Designing a nanobody against acyl carrier protein

A small, polar protein surface poses a hard chemical problem. Its amides, hydroxyls and charges are already well served by water, so a binder must repay each displaced water molecule with a well-placed partner. The target here is an acyl carrier protein from the Terrabacteria group, and the binder is a nanobody directed at a patch of loops and adjoining helices. All structures and binding outcomes described here are computed, not measured.

The target sequence: MAVYDKIKQLIIDELSVDESKISPNARLVEDLGADSIDAVELIMKVEDEFNVQISDEVLQSIKTVNDLVAYLENNK

The starting nanobody: QVQLQESGGGLVQPGGSLRLSCAASGSGASLANIGWYRQPPGKQREWVATIVASGTLYYADSVKGRFAISRDNAKNTVYLQMNDLKPEDTAVYYCNAVDGDDNSWGQGTQVTVSS

Modelled complex:
């Protein structure tokens, strides 16, 4: 299962967004409506799913779904 | 900020093909992450396909196997090859670029699939 597909499912589950709003260019806050609590929960689930730790510095650079996917593909 | 201009839309019969172009221009124009979206009549805009900086391609389930996205960096242009077109593909097609805080949309090109 591709990283993008796993991230898409986590976003659906944690942010309760319509699947049709999810795309690689979609911005987590501006387009998908992630608030601060949603973002923390999403990141925790991502860290568990991929067995990684995502630093605060990296999180500041992640704005779109693809930013997250690209990070995970390079750090798995 | 990058400026985007779509072209290549038109009227085509079901089963036909069209190739859309998204030309990027402006200061610092980049084709790192370009997505195609479409807005069917009376519906919300929906995602179609994306090419990311690495060259990885993503497609919505409704177009997989029929559409192909590609990029020509020398021409600063992204293409959407649309094959086996169906009436459901009728929409205004837009390209979108997101680069950090910059979010740019083109003006759109009309695609009409009708017998």
């Amino acid at each position: 299962m591709a990283v993008y597909d796993k991230i898409k499912q986590l976003i659906i589950d944690e942010l309760s967004v319509d699947e049709s709003k999810i795309s690689p260019n979609a911005r987590l806050v501006e387009d998908l409506g992630a608030d601060s609590i949603d973002a923390v929960e999403l990141i925790m689930k991502v860290e568990d799913e991929f067995n990684v730790q995502i630093s605060d510095e990296v999180l500041q650079s992640i704005k779109t779904v693809n930013d997250l996917v690209a990070y995970l593909e390079n750090n798995k | 900020q990058v400026q985007l201009q779509e072209s290549g839309g038109g009227l085509v019969q079901p089963g036909g093909s069209l190739r859309l172009s998204c030309a990027a221009s402006g200061s610092g124009a980049s084709l790192a992450n370009i997505g195609w979206y479409r807005q069917p009549p009376g519906k919300q805009r929906e995602w179609v396909a994306t090419i990311v900086a690495s060259g990885t391609l993503y497609y919505a389930d409704s177009v997989k196997g029929r559409f192909a996205i590609s990029r020509d960096n020398a021409k600063n242009t992204v293409y959407l090859q649309m094959n086996d077109l169906k009436p459901e593909d009728t929409a205004v097609y837009y390209c979108n670029a997101v680069d950090g805080d910059d979010n740019s949309w083109g003006q759109g090109t009309q695609v009409t699939v009708s017998s």

Numbering runs sequentially along each chain and follows no antibody scheme. At the start, binder Y37, W47, T50 and Y58 gather around target S23 and P24, while the binder's CDR3 loop meets target N25, R27, K63 and T64. Each round makes replacements in the best binder so far, called the parent sequence, which changes only when a variant improves on it.

Round 1 combines N33D, V98N and N103S. N33 in CDR1 grazes target N25 and N66; in CDR3, V98 rests against target N25, R27 and T64, and N103 against R27. Introduced into the binder, these replacements severely compromise predicted affinity. The variant cannot be placed reliably on the target, and the blame cannot be divided.

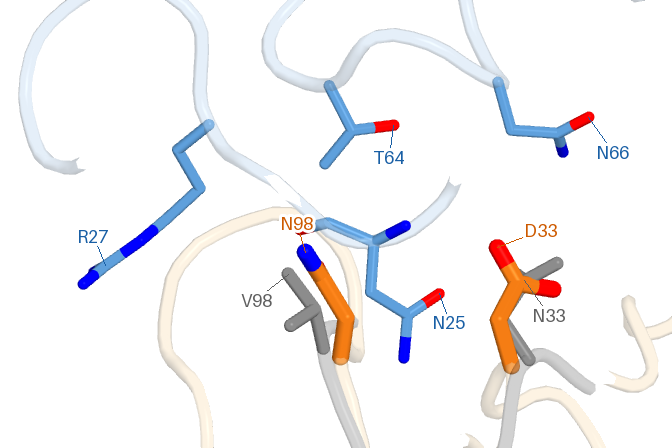
V98N and N33D overlaid on the parent's pose near target N25, R27, T64 and N66, with old side chains gray, new ones orange and target residues blue. These views use one predicted model apiece and draw its polar contacts as dashes; the description keeps to bonds found in a majority of the models.

Round 2 pairs V52S, at a CDR2 valine touching target N66, with V98Q, at the valine against target N25, R27 and T64. Under this pair, modelled binding is far worse. No dependable complex emerges. Both replacements trade a compact nonpolar group for a polar one, which may spoil the packing.

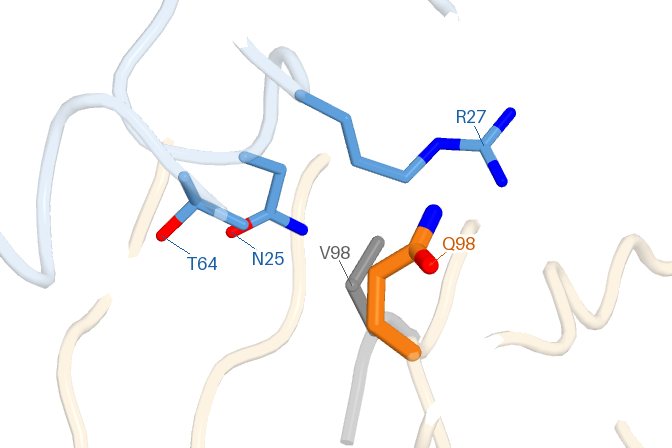
V98Q overlaid on the parent's pose, with target N25, R27 and T64.

Round 3 makes T50S in CDR2, where threonine lies against target P24. The replacement is predicted to be roughly binding-neutral and is not kept. Serine still touches the proline, suggesting that the threonine methyl adds little.

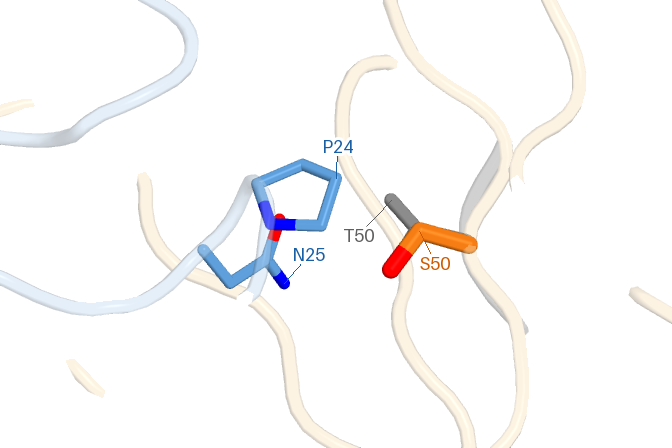
T50S beside target P24 and N25.

Round 4 tries L31S, at a CDR1 leucine with no lasting target contact. It leaves the nanobody a stronger predicted binder and enters the parent sequence. Serine makes no steady contact either, but the interface shifts. Binder N33 gains a backbone hydrogen bond with target N25 as binder N96 loses its own, and binder V52 and V98 ease away from target N66 and R27, respectively. These contacts do not readily explain the gain, which may come indirectly from loop shape.

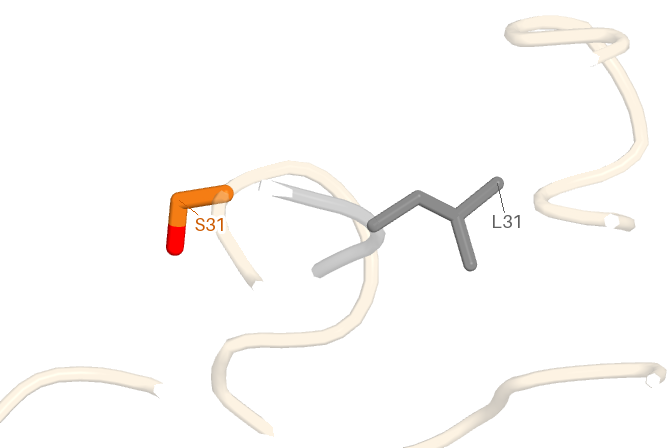
L31S, with the old binder overlaid on the new pose and no target residue near enough to draw.

Round 5 makes N33D alone, at the residue now sharing a backbone hydrogen bond with target N25. The computed verdict is a greatly impaired binder. No reliable bound arrangement is found. Aspartate is nearly the same shape as asparagine, so the likely cause is its negative charge against an acidic protein, or the loss of the amide's hydrogen-bond donor.

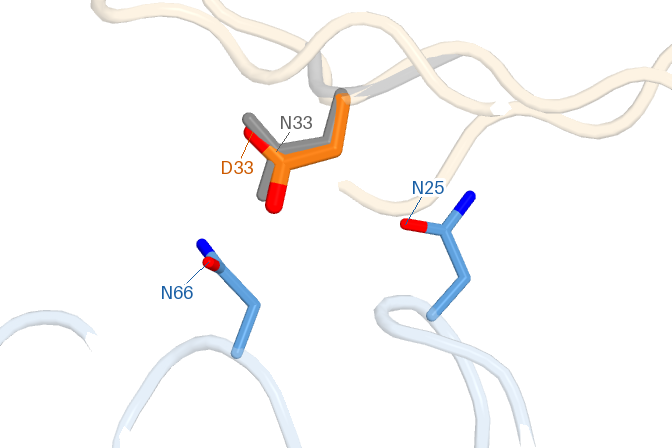
N33D beside target N25 and N66.

Round 6 joins N33D to N103S, changing the partners of target N25 and R27. Our model suggests that the pair greatly hinders recognition of the target. The complex is again uncertain, and N33D is probably explanation enough.

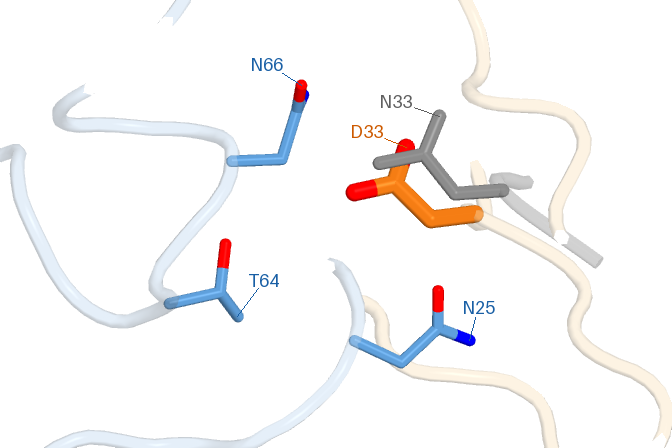
N33D with target N25, T64 and N66.

Round 7 makes D101K in CDR3, where aspartate forms a salt bridge with target K63. With this replacement in the binder, predicted affinity is compromised. The new lysine finds no steady partner, plausibly because target K63 repels it.

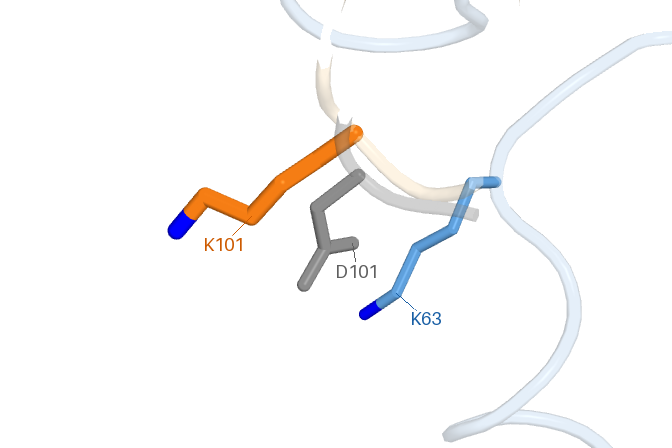
D101K and target K63.

Round 8 combines N96Y and V98N. N96 hydrogen-bonds to target N25, and V98 leans on the same residue. Under these replacements, computed binding is much worse. No trustworthy structure results; tyrosine may crowd the site, or asparagine may pack less well than valine.

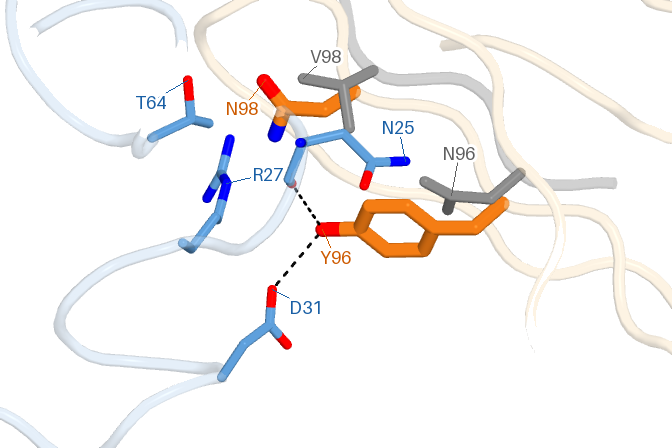
V98N and N96Y among target N25, R27, D31 and T64.

Round 9 brings G35Q, V52Q and N103W. G35 and V52 only brush target N25 and N66, respectively, while N103 lies against target R27. The set is a large predicted loss for binding. The binder has no clear placement, and since all three residues grow, crowding is a reasonable guess.

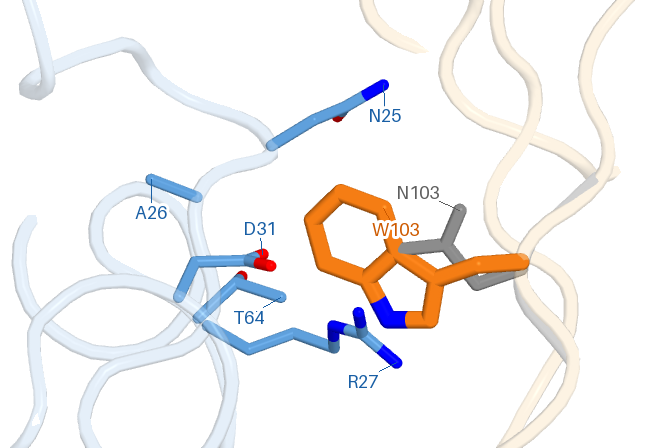
N103W overlaid on the parent's pose near target N25, R27 and D31.

Round 10 pairs N33D, at the backbone link to target N25, with V52T, at a glancing contact with target N66. This leaves a far weaker binder in the prediction. No settled complex appears, and the aspartate probably masks any effect of the threonine.

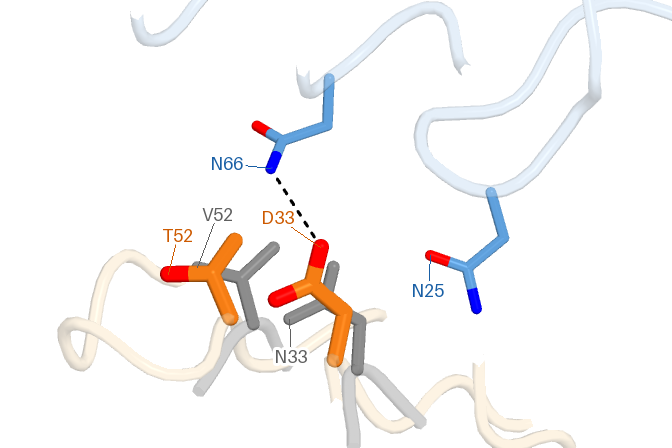
N33D and V52T beside target N25 and N66.

Round 11 makes Y58T and N96Q. Y58 in CDR2 lies against target Y4 and P24, and N96 hydrogen-bonds to target N25. The modelled verdict is a badly impaired binder. Its contacts cannot be read with confidence. Threonine is unlikely to cover what an aromatic ring covers, although the glutamine may also contribute.

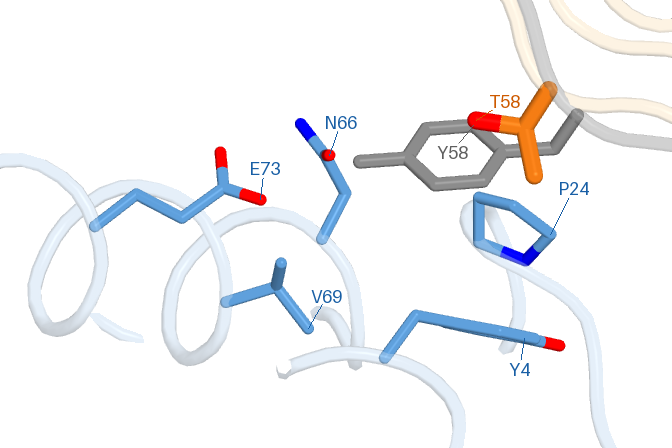
Y58T with target Y4, P24, N66, V69 and E73.

Round 12 combines S31N and S54T, both at serines without steady target contact, with N103S, against target R27. Our model suggests that they hardly affect recognition, so the parent sequence stands. Positions 31 and 54 still lack partners, S103 keeps the contact with target R27, and binder D101 gains a backbone hydrogen bond to that arginine. Modest polar changes seem tolerated at these positions.

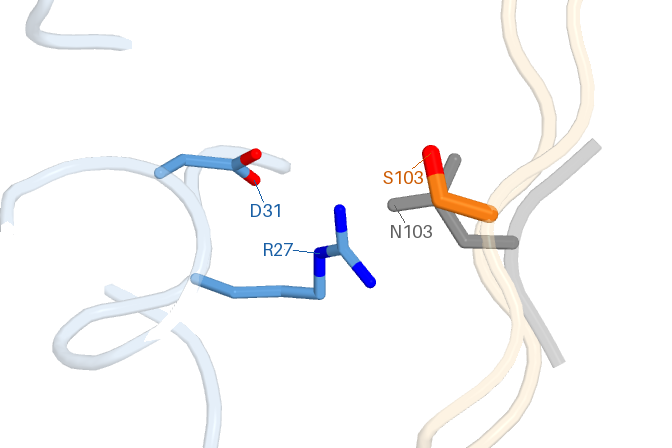
N103S beside target R27 and D31.

Round 13 tries N96T and N103E, at the hydrogen bond to target N25 and the contact with target R27. Introduced together, they sharply reduce expected affinity. No reliable complex is obtained. Threonine may be too short to reach target N25 as asparagine does.

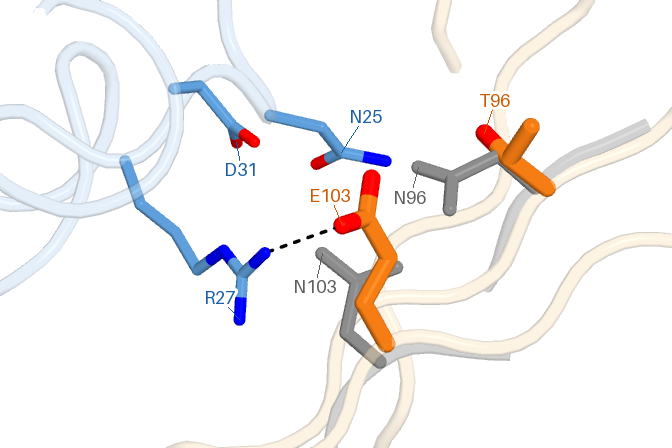
N103E and N96T with target N25, R27 and D31.

Round 14 makes N96Q and N103E, at the same partners of target N25 and R27. Under this pair, predicted binding is worse. Q96 keeps a hydrogen bond to target N25, and E103 forms a salt bridge with target R27. The loss is milder than in round 13, so an amide appears to suit position 96 better than threonine. The new salt bridge brings no net gain, perhaps because the longer amide fits awkwardly or because the glutamate also approaches target D31.

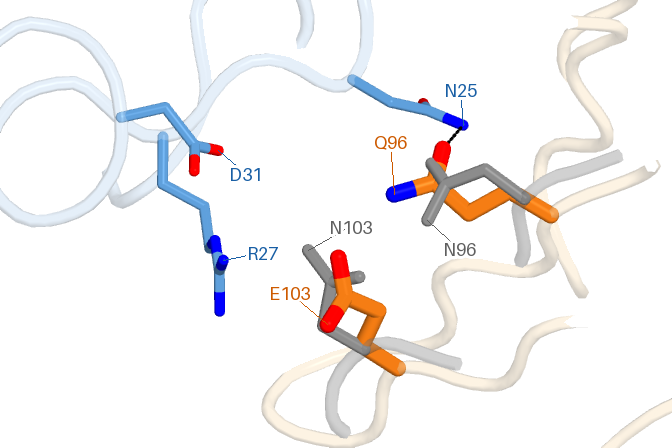
N103E and N96Q with target N25, R27 and D31.

Round 15 makes T50Q, at the threonine against target P24. It is a heavy loss for modelled binding. The binder cannot be confidently positioned. Since serine is tolerated here, the likely problem is too little room for a long side chain.

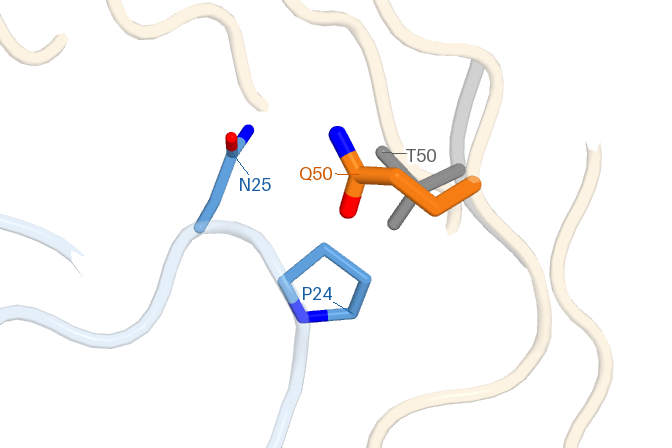
T50Q beside target P24 and N25.

Round 16 combines T50R, again opposite target P24, with V52L, where valine skims target N66. The pair leaves a much weaker predicted binder. No convincing complex forms. Arginine would fit the picture of crowding at position 50, though leucine is not tested separately.

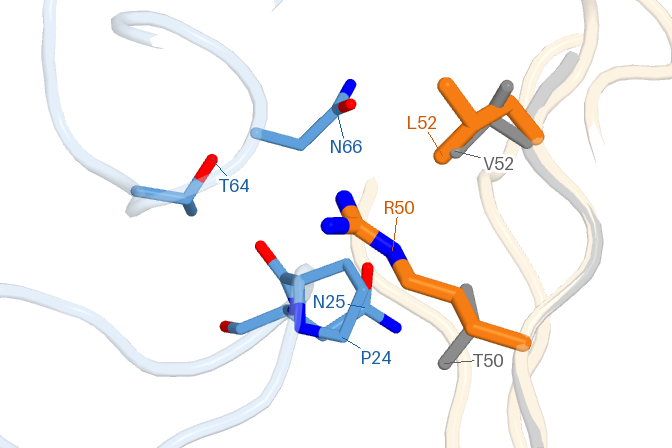
T50R and V52L overlaid on the parent's pose, with target P24, N25, T64 and N66.

Round 17 makes N33Q and D101L, at the backbone hydrogen bond with target N25 and the salt bridge with target K63. The predicted verdict is a severely impaired binder. Without a dependable structure, we cannot tell whether the longer amide, the hydrophobic leucine or both are responsible.

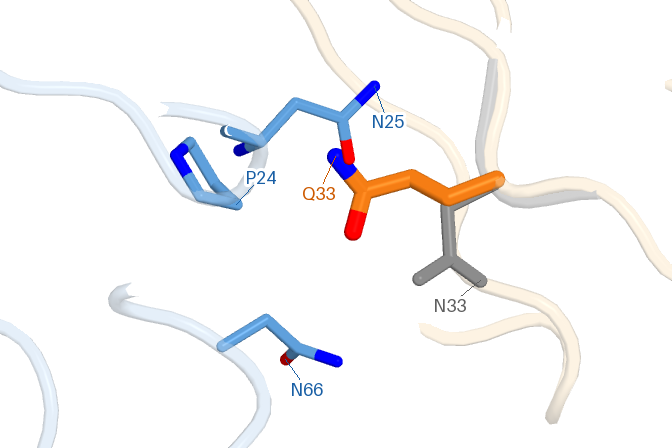
N33Q overlaid on the parent's pose near target P24, N25 and N66.

Round 18 pairs D101T, at the salt bridge with target K63, with N103S, against target R27. Our model suggests that the pair enhances recognition, and both join the parent sequence. T101 makes a backbone hydrogen bond to target R27 and nestles against target E30 and K63, while S103 still touches R27. Elsewhere, target N66 regains contact with binder V52 and hydrogen-bonds to binder Y58. The salt bridge thus appears dispensable: a small neutral residue may sit more comfortably than either charge beside both an acid and a base. Round 12 hints that N103S does little, but neither replacement is tested alone.

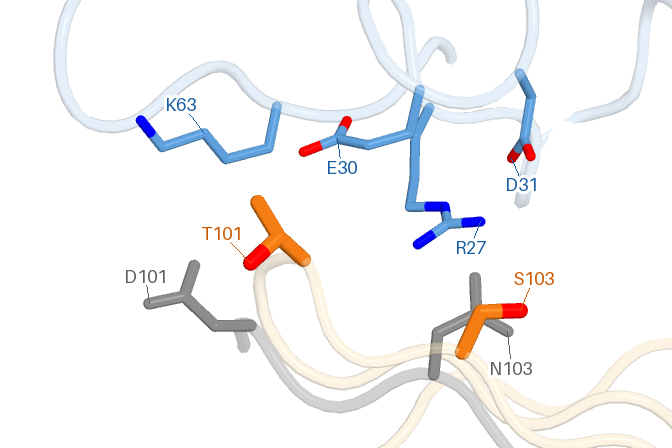
D101T and N103S among target R27, E30, D31 and K63.

Round 19 combines N33S, V52S and S54T. N33 has its backbone hydrogen bond with target N25, V52 touches target N66, and S54 has no steady partner. Introduced into the binder, the three improve predicted affinity and are carried forward. S33 keeps the backbone bond and adds hydrogen bonds to target N25 and N66. S52 now only grazes N66, T54 remains free, and binder Y58 exchanges its hydrogen bond to N66 for packing. The bonds from S33 are a plausible source of the gain, but the credit belongs to the set.

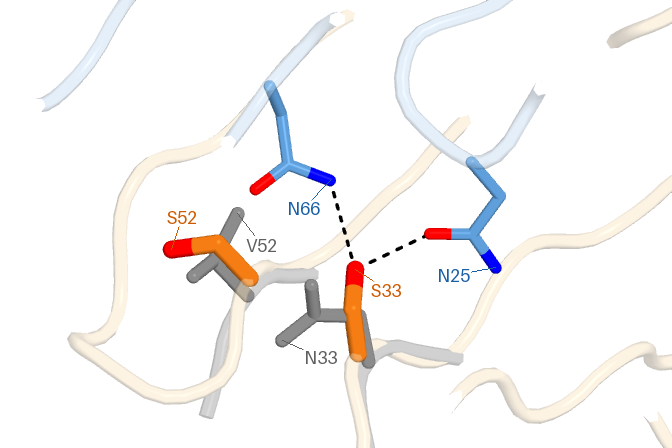
N33S and V52S beside target N25 and N66.

This variant is the best overall, carrying L31S, N33S, V52S, S54T, D101T and N103S. It is predicted to bind far better than the starting nanobody, and its interface is modelled with confidence.

The final sequence: QVQLQESGGGLVQPGGSLRLSCAASGSGASSASIGWYRQPPGKQREWVATISATGTLYYADSVKGRFAISRDNAKNTVYLQMNDLKPEDTAVYYCNAVDGTDSSWGQGTQVTVSS

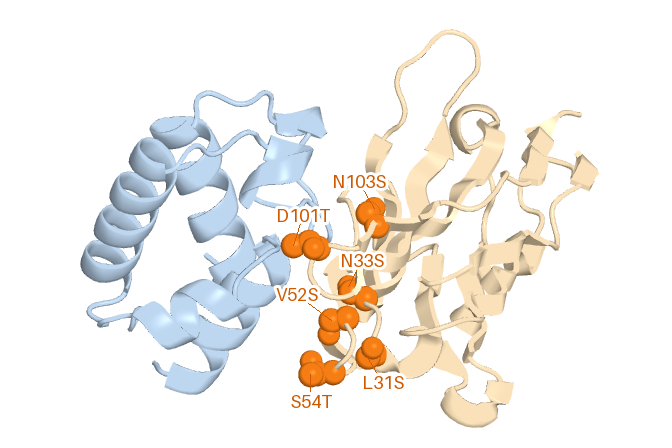
The final complex, with the target pale blue, the binder pale orange and side chains that differ from the start as orange spheres.

The predictions favor a binder that meets target N25 with compact, neutral hydrogen-bonding groups: serine at position 33, which also reaches target N66, and asparagine at 96, with V98 packed alongside. Around target S23 and P24, the best design keeps the aromatic Y37, W47 and Y58, although the first two are never varied, and position 50 suits a small threonine or serine. Toward target R27, E30 and K63, the favored pair is a neutral threonine at 101 and serine at 103. Away from direct contact, serine is preferred to leucine at 31.

The predictions argue against aspartate at binder position 33, a long side chain at 50 and lysine at 101. Less directly, since these changes come only in combinations, they discourage replacing Y58, N96 or V98, or putting tryptophan or glutamate at 103. On this site, they favor the close fit of small polar groups over added bulk or charge.